Target, a DUF3253 domain-containing protein from Thalassospira: MPAAPKAGSASGSAKPGVMMFDQKDEDQPTYAILRQRMIDMATQRGVEKTICPSEVAKSFGSYWRGLMPRVHQVADQLCAEGKLTFEKSGVSYGRHRPSGHYRLRVVPEDED

Starting design, a 67-residue minibinder: SEEEERLNRIEDFYEYTASDADQDGDREKAIKYLKKLIDLLKKNRKVFGDEYLLKYWQNWLRELEAQ

Modelled complex:
């Protein structure tokens, strides 16, 4: 599925006229937007697969490298909340982020 | 630029190929493509100048090779 993010992060692209393009650090997603995007992407991937954390950052465009520390923080929080789990090399690490490269899996919600 | 876009597509391909292979248990393929990723980054520092990410990929490679 999709989601080449049009991310419509709004206004982000270069525009005619004087652009403070390099000064658009404030165009980076808020914590809330980043958090929801991670949930949405993991959910869309489905419980049978995983996402890389870099996929979430890249969905916001070319600033993705600078987003990675925040992506890791969001992943830590979502996993601590039980909404996602960390995986590494196909093995689940639950809410505890393993060292090195990891992937994320959505935790299916069972409703009462 | 056109060249930066091309290099970024190659970076995506190597990164995702390595990550998918690792997830699937194909450690040899993961190592192969992770080495390609790291080489790409080292040879194109003007485009890929982030030392933090380079160290991240290098650490991952060391872990895979130690398995």
């Amino acid at each position: 599925m999709p989601a080449a993010p049009k991310a419509g992060s709004a206004s982000g692209s270069a525009k005619p006229g004087v652009m403070m393009f390099d000064q658009k650090d404030e165009d980076q997603p808020t914590y809330a937007i980043l958090r929801q995007r991670m949930i949405d992407m993991a959910t869309q991937r489905g419980v049978e697969k995983t996402i890389c954390p870099s996929e979430v950052a890249k969905s916001f465009g070319s600033y993705w490298r600078g987003l990675m520390p925040r992506v890791h923080q969001v992943a830590d929080q979502l996993c601590a909340e039980g909404k996602l789990t960390f995986e590494k090399s196909g093995v689940s690490y639950g809410r505890h982020r393993p060292s090195g490269h990891y992937r994320l899996r959505v935790v299916p919600e069972d409703e009462d | 630029s056109e060249e930066e876009e091309r290099l970024n597509r190659i970076e995506d391909f190597y990164e995702y190929t390595a990550s998918d292979a690792d997830q699937d248990g194909d450690r040899e393929k993961a190592i192969k493509y992770l080495k390609k990723l790291i080489d790409l980054l080292k040879k194109n520092r003007k485009v890929f100048g982030d030392e933090y990410l380079l160290k991240y990929w290098q650490n991952w490679l060391r872990e895979l090779e130690a398995q």

The site on the target is largely polar and rich in basic side chains. Binder helix 1 runs past target S54, E55 and K58 toward H101, R103 and the S89–G90 loop. Binder helix 3 meets target W64 and R65, the G100–H101 loop and K88 on a strand.

All structures and binding effects here are computational predictions that only experiments could confirm. Each mutant is built on and compared with the reference, the best design so far.

## Mutant 1: E11->Q

E11->Q, in binder helix 1, is predicted to destabilize the complex. The glutamate forms a salt bridge with target K58, and glutamine keeps its shape but removes its charge. The mutant cannot be placed reliably on the target, so the value of an acid here is an inference. The starting design remains the reference.

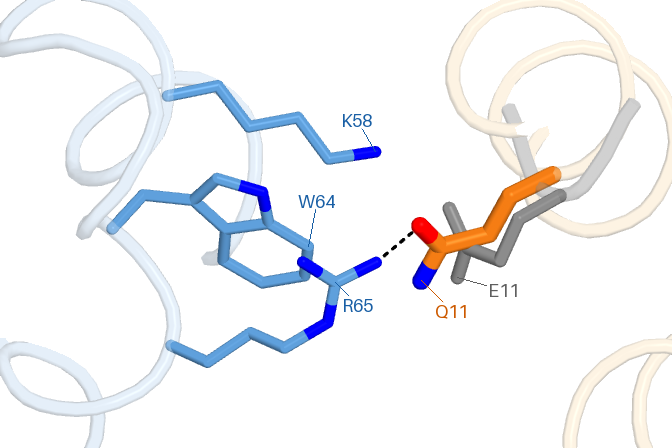
Binder E11->Q near target K58, W64 and R65, with the old side chain gray, the new one orange and target residues blue. Here and below, any dashes link polar atoms that lie close in one sampled model; a bond that most other predictions lack is treated as absent in the text.

## Mutant 2: L41->Y

The helix 2 substitution L41->Y is predicted to stabilize the complex greatly. Leucine has no consistent contact with the target, whereas the longer, hydroxyl-tipped tyrosine hydrogen-bonds to target R65. Binder N8 also gains a hydrogen bond to R65, and binder E11 and Y16 settle against target W64 and C52, respectively. The benefit may therefore include better seating of helix 1. Y41 is carried forward.

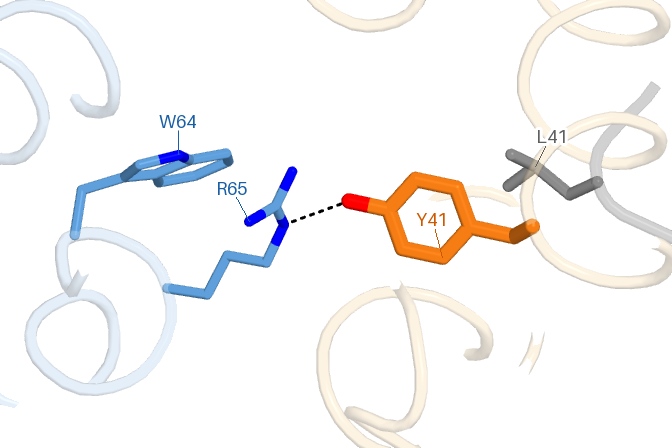
Binder L41->Y with target W64 and R65.

## Mutant 3: Q23->I

Strong destabilization is predicted for Q23->I in helix 1. The glutamine hydrogen-bonds to target E87 and the backbone of G90 while resting against R103. Isoleucine still touches G90 and R103, but its side chain cannot form hydrogen bonds, which probably accounts for the loss. The reference keeps Q23.

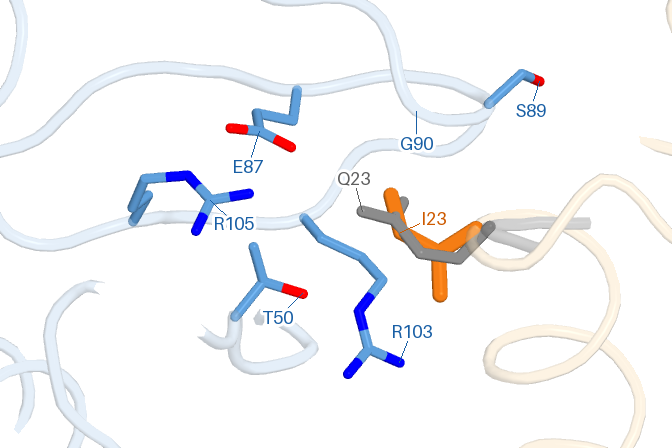
Binder Q23->I among target E87, S89, G90 and R103.

## Mutant 4: S19->L and Y52->V

Together, S19->L in helix 1 and Y52->V in helix 3 are predicted to destabilize the complex severely. In the reference, S19 hydrogen-bonds to target H101 and R103, while Y52 lies against target P69 and H72 and hydrogen-bonds to the latter. Both substitutions remove a hydroxyl, but their effects cannot be separated, and the mutant has no dependable binding geometry. Neither is kept.

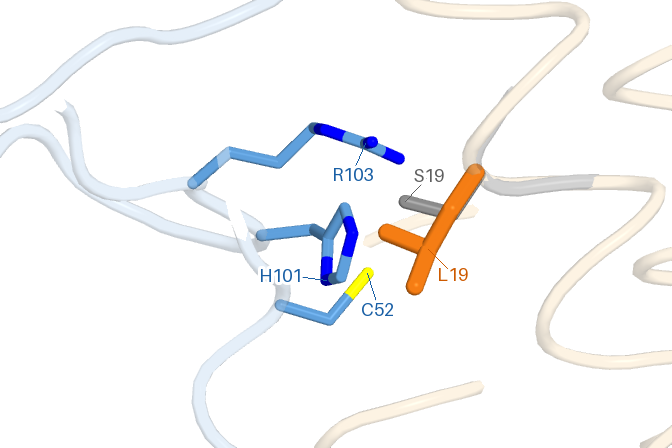
Binder S19->L, overlaid on the reference pose, beside target C52, H101 and R103.

## Mutant 5: S19->W

On its own, S19->W is predicted to destabilize the complex strongly. A bulky indole replaces the small serine that bonds to target H101 and R103. Crowding and lost hydrogen bonds are plausible causes, although the mutant's placement is too uncertain to show either. S19 stays.

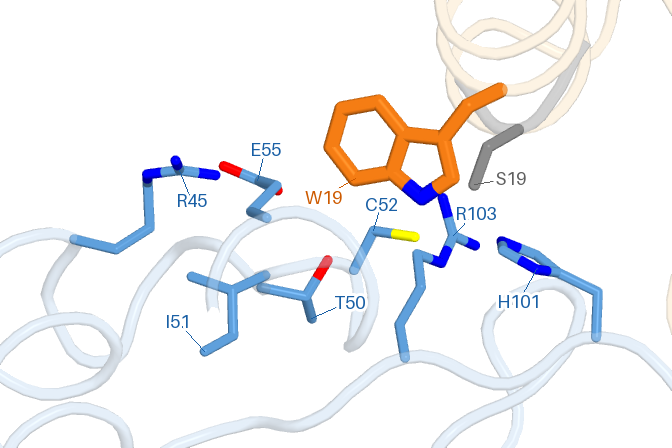
Binder S19->W with target T50, I51, C52, H101 and R103.

## Mutant 6: S19->F

For S19->F, the prediction is a large destabilization. The ring contacts target I51, C52, H101 and R103, but the serine's hydrogen bonds are gone and the binder shifts. Binder D22 now pairs with target R103, and binder Q23 reaches target K49 and the T50 backbone. Meanwhile binder E11 leaves target W64, and binder Y16 loses its contact with target C52 and its hydrogen bond to K58. The new contacts apparently do not repay the disruption, and the reference stands.

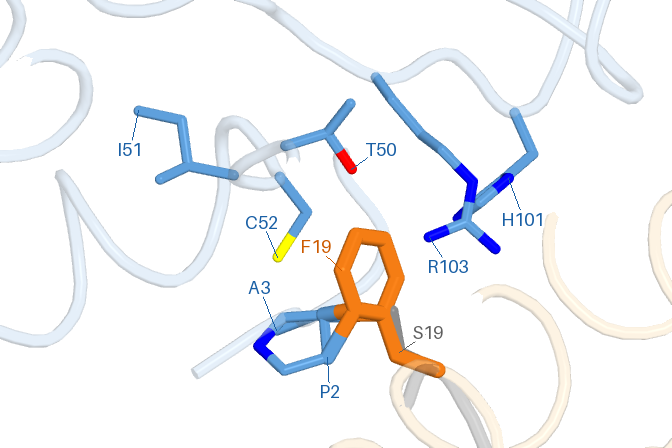
Binder S19->F near target I51, C52, H101 and R103, with the old binder overlaid on the new pose.

## Mutant 7: E63->K

The charge reversal E63->K, in helix 3, is predicted to destabilize the complex greatly. Glutamate forms a salt bridge with target K88 and a hydrogen bond with S99. Lysine would likely be repelled by K88, though no trustworthy arrangement emerges to confirm this. E63 is retained.

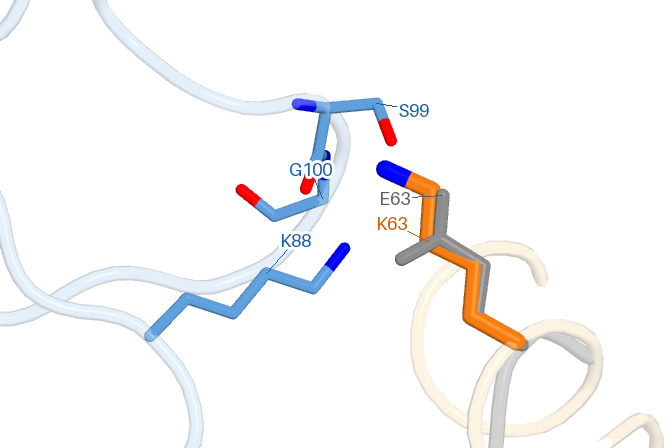
Binder E63->K, overlaid on the reference pose, with target K88, S99 and G100.

## Mutant 8: Y56->G

Y56->G, in helix 3, brings a large predicted destabilization. The tyrosine sits against target H72 and H101 and hydrogen-bonds to H101. Glycine removes the whole side chain and may also loosen the helix. How the mutant would bind is unresolved, and Y56 stays.

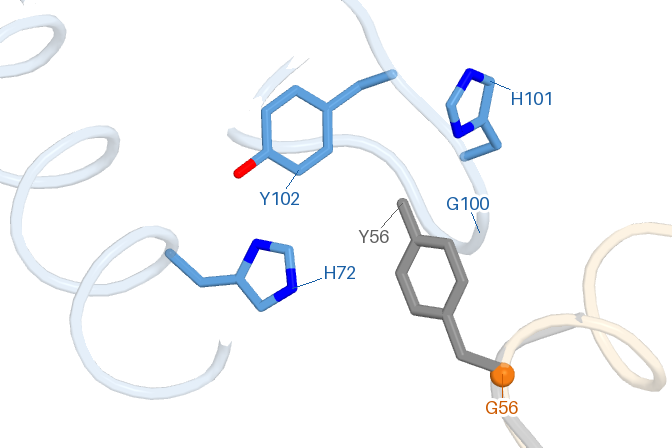
Binder Y56->G, overlaid on the reference pose, near target H72, G100, H101 and Y102.

## Mutant 9: V47->F

V47->F, in the loop between binder helices 2 and 3, is predicted to stabilize the complex. Valine makes no lasting target contact, and phenylalanine only grazes target R65. The salt bridge from binder E11 to target K58 and the hydrogen bond from binder Y41 to R65 both drop out, so the contacts do not explain the gain. This mutant, with Y41 and F47, becomes the reference.

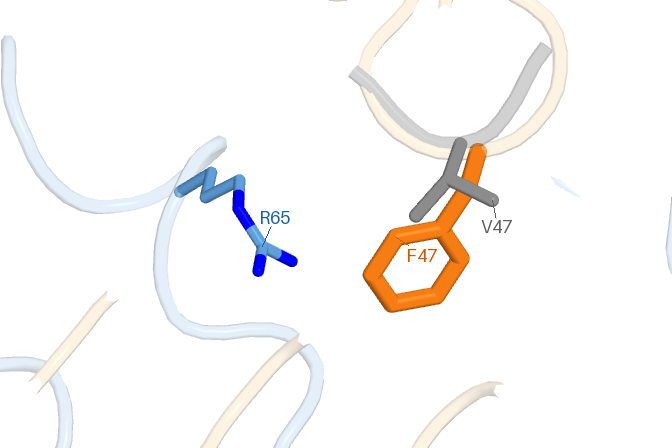
Binder V47->F beside target R65.

## Mutant 10: S19->Y and Q23->T

Combining S19->Y with Q23->T in helix 1 is predicted to destabilize the complex severely. The original pair hydrogen-bonds to target H101, R103, E87 and the G90 backbone. Tyrosine is probably too large for position 19 and threonine too short for position 23, even though both are polar. With the mutant's position uncertain, neither can be singled out, and both are discarded.

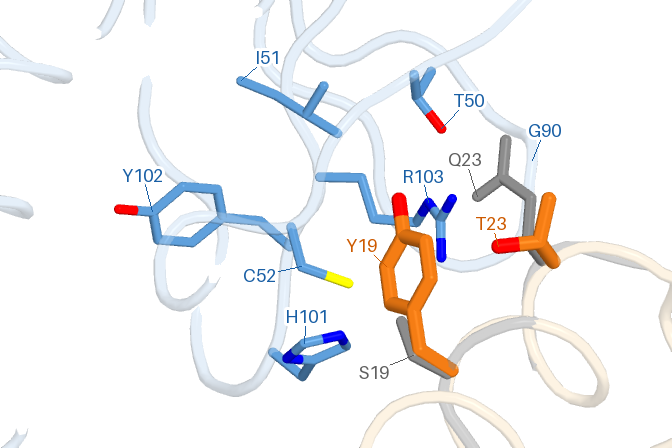
Binder S19->Y and Q23->T, overlaid on the reference pose, with target C52, G90, H101 and R103.

## Mutant 11: F48->Y and Y56->L

The loop substitution F48->Y, paired with Y56->L in helix 3, is predicted to destabilize the complex strongly. In the reference, F48 leans on target R65, and Y56 contacts target H72, G100 and H101. The mutant gives no reliable contacts to compare. Losing the ring and hydroxyl at 56 would fit the glycine result, but F48->Y may contribute too. The reference is unchanged.

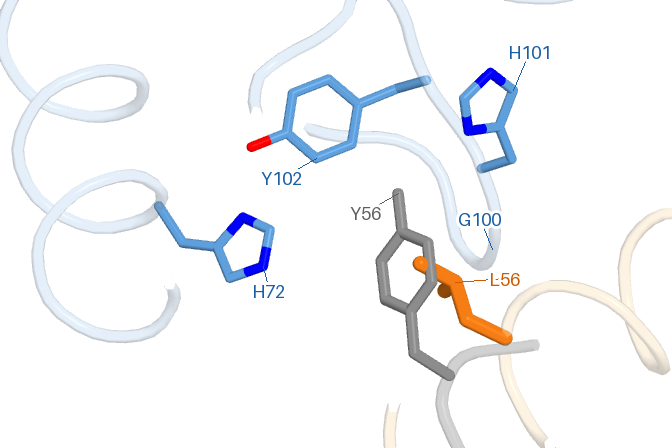
Binder Y56->L with target H72, G100, H101 and Y102.

## Mutant 12: D22->N

A large destabilization is predicted for D22->N in helix 1. Asparagine preserves the hydrogen bond to target S89 but not the close packing. Elsewhere, hydrogen bonds from binder Q23 to target G90 and from binder Y52 to target H72 disappear, as does the packing of binder Y56 against target H101. Binder Y41 regains target R65 and binder L53 meets target M68, without making up the difference. The negative charge may help align the binder on this basic surface. D22 stays.

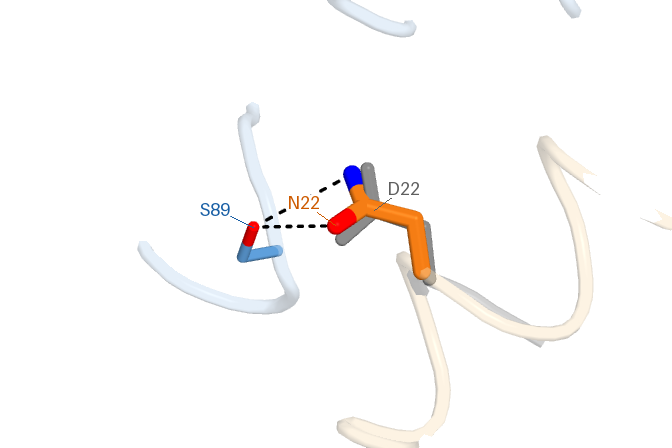
Binder D22->N next to target S89.

## Mutant 13: E15->K

E15->K, in helix 1, is predicted to destabilize the complex greatly. Both side chains hydrogen-bond to target S54, but the salt bridge with target K58 gives way to a close approach of like charges. Binder Y16 also loses its hydrogen bond to K58. Since the S54 bond survives, charge is the likely cause. The reference keeps E15.

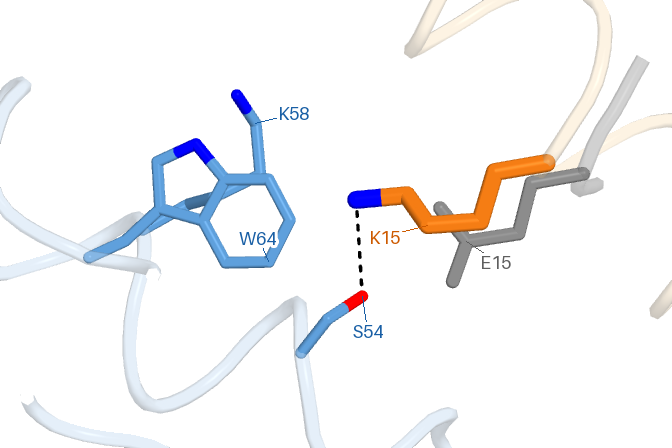
Binder E15->K with target S54, K58 and W64.

## Mutant 14: D12->E and F48->G

D12->E in helix 1 and F48->G in the loop are jointly predicted to destabilize the complex. Aspartate forms a salt bridge with target K58, which the longer glutamate scarcely contacts, and glycine removes the ring that rests on target R65. Binder E11 switches its salt bridge from R65 to K58, while binder Y41 packs against and hydrogen-bonds to R65. These adjustments may cushion the loss, which could stem from either substitution. Neither is kept.

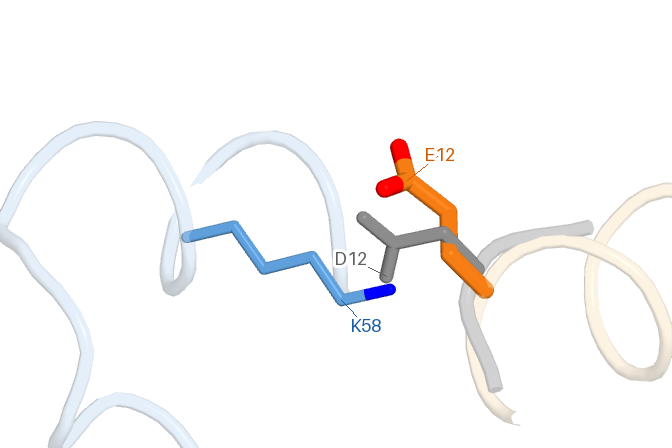
Binder D12->E beside target K58.

## Mutant 15: Y16->F and N59->K

With Y16->F in helix 1 and N59->K in helix 3, the complex is predicted to be stabilized. Phenylalanine keeps the ring against target C52, E55 and K58, giving up the hydrogen bond to K58. Where asparagine merely brushes target G100, the longer lysine lies against it and hydrogen-bonds to S99. Binder Y41 also recovers its hydrogen bond to target R65. The credit cannot be divided, and both substitutions enter the reference.

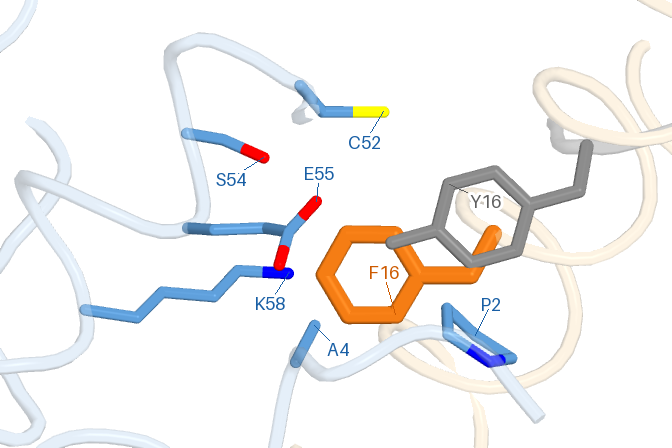
Binder Y16->F among target C52, S54, E55 and K58.

## Mutant 16: E15->S

E15->S is predicted to destabilize the complex strongly. The short, neutral serine loses the glutamate's bonds to target S54 and K58, leaving only a glancing contact with target M1. Binder Y41 loses its hydrogen bond to target R65 as well. Alongside E15->K, this suggests that the position needs both reach and negative charge. E15 stays.

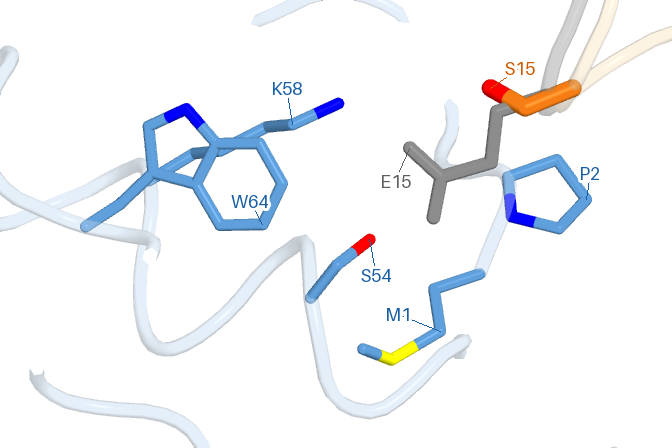
Binder E15->S with target M1, S54, K58 and W64.

## Final design

The best design is mutant 15, which carries Y16->F, L41->Y, V47->F and N59->K. It is predicted to form a far more stable complex than the starting design, and its interface is modelled with confidence.

Final sequence: SEEEERLNRIEDFYEFTASDADQDGDREKAIKYLKKLIDLYKKNRKFFGDEYLLKYWQKWLRELEAQ

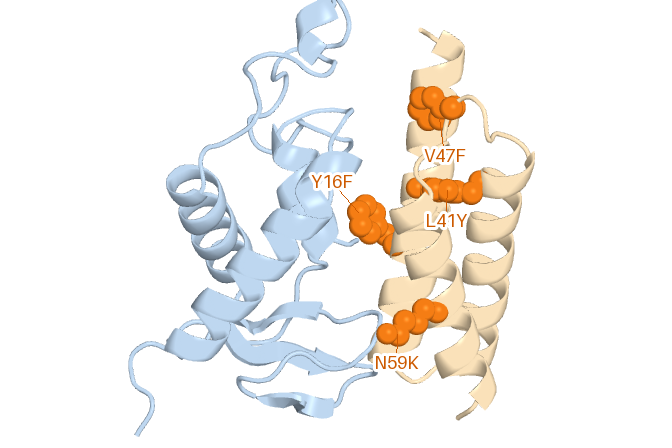
The whole final complex, with the target pale blue, the binder pale orange and side chains that differ from the start as orange spheres.

## What this target wants

The predictions favor an acidic, hydrogen-bonding face on binder helix 1. D12 and E15 pair with target K58, E11 with target R65, and D20, which is never varied, with target R103. Binder position 19 favors a small serine against target H101 and R103, position 22 an aspartate beside target S89, and position 23 a glutamine reaching target E87 and G90. On helix 3, E63 supplies the acid for target K88.

Aromatic side chains complete the modelled interface. Binder Y52 and Y56 bring rings and hydrogen bonds to target H72 and H101, while binder Y41 and F48 meet target R65. Tyrosine at 41 gives the largest predicted gain, and phenylalanine at 47 helps for reasons that remain unclear. Binder F16 and K59 are supported only as a pair.

The predictions argue against neutralizing binder E11, E15 or D22, placing lysine at 15 or 63, putting bulky residues at 19, trading the Q23 amide for a hydrophobic side chain, or stripping away the Y56 side chain.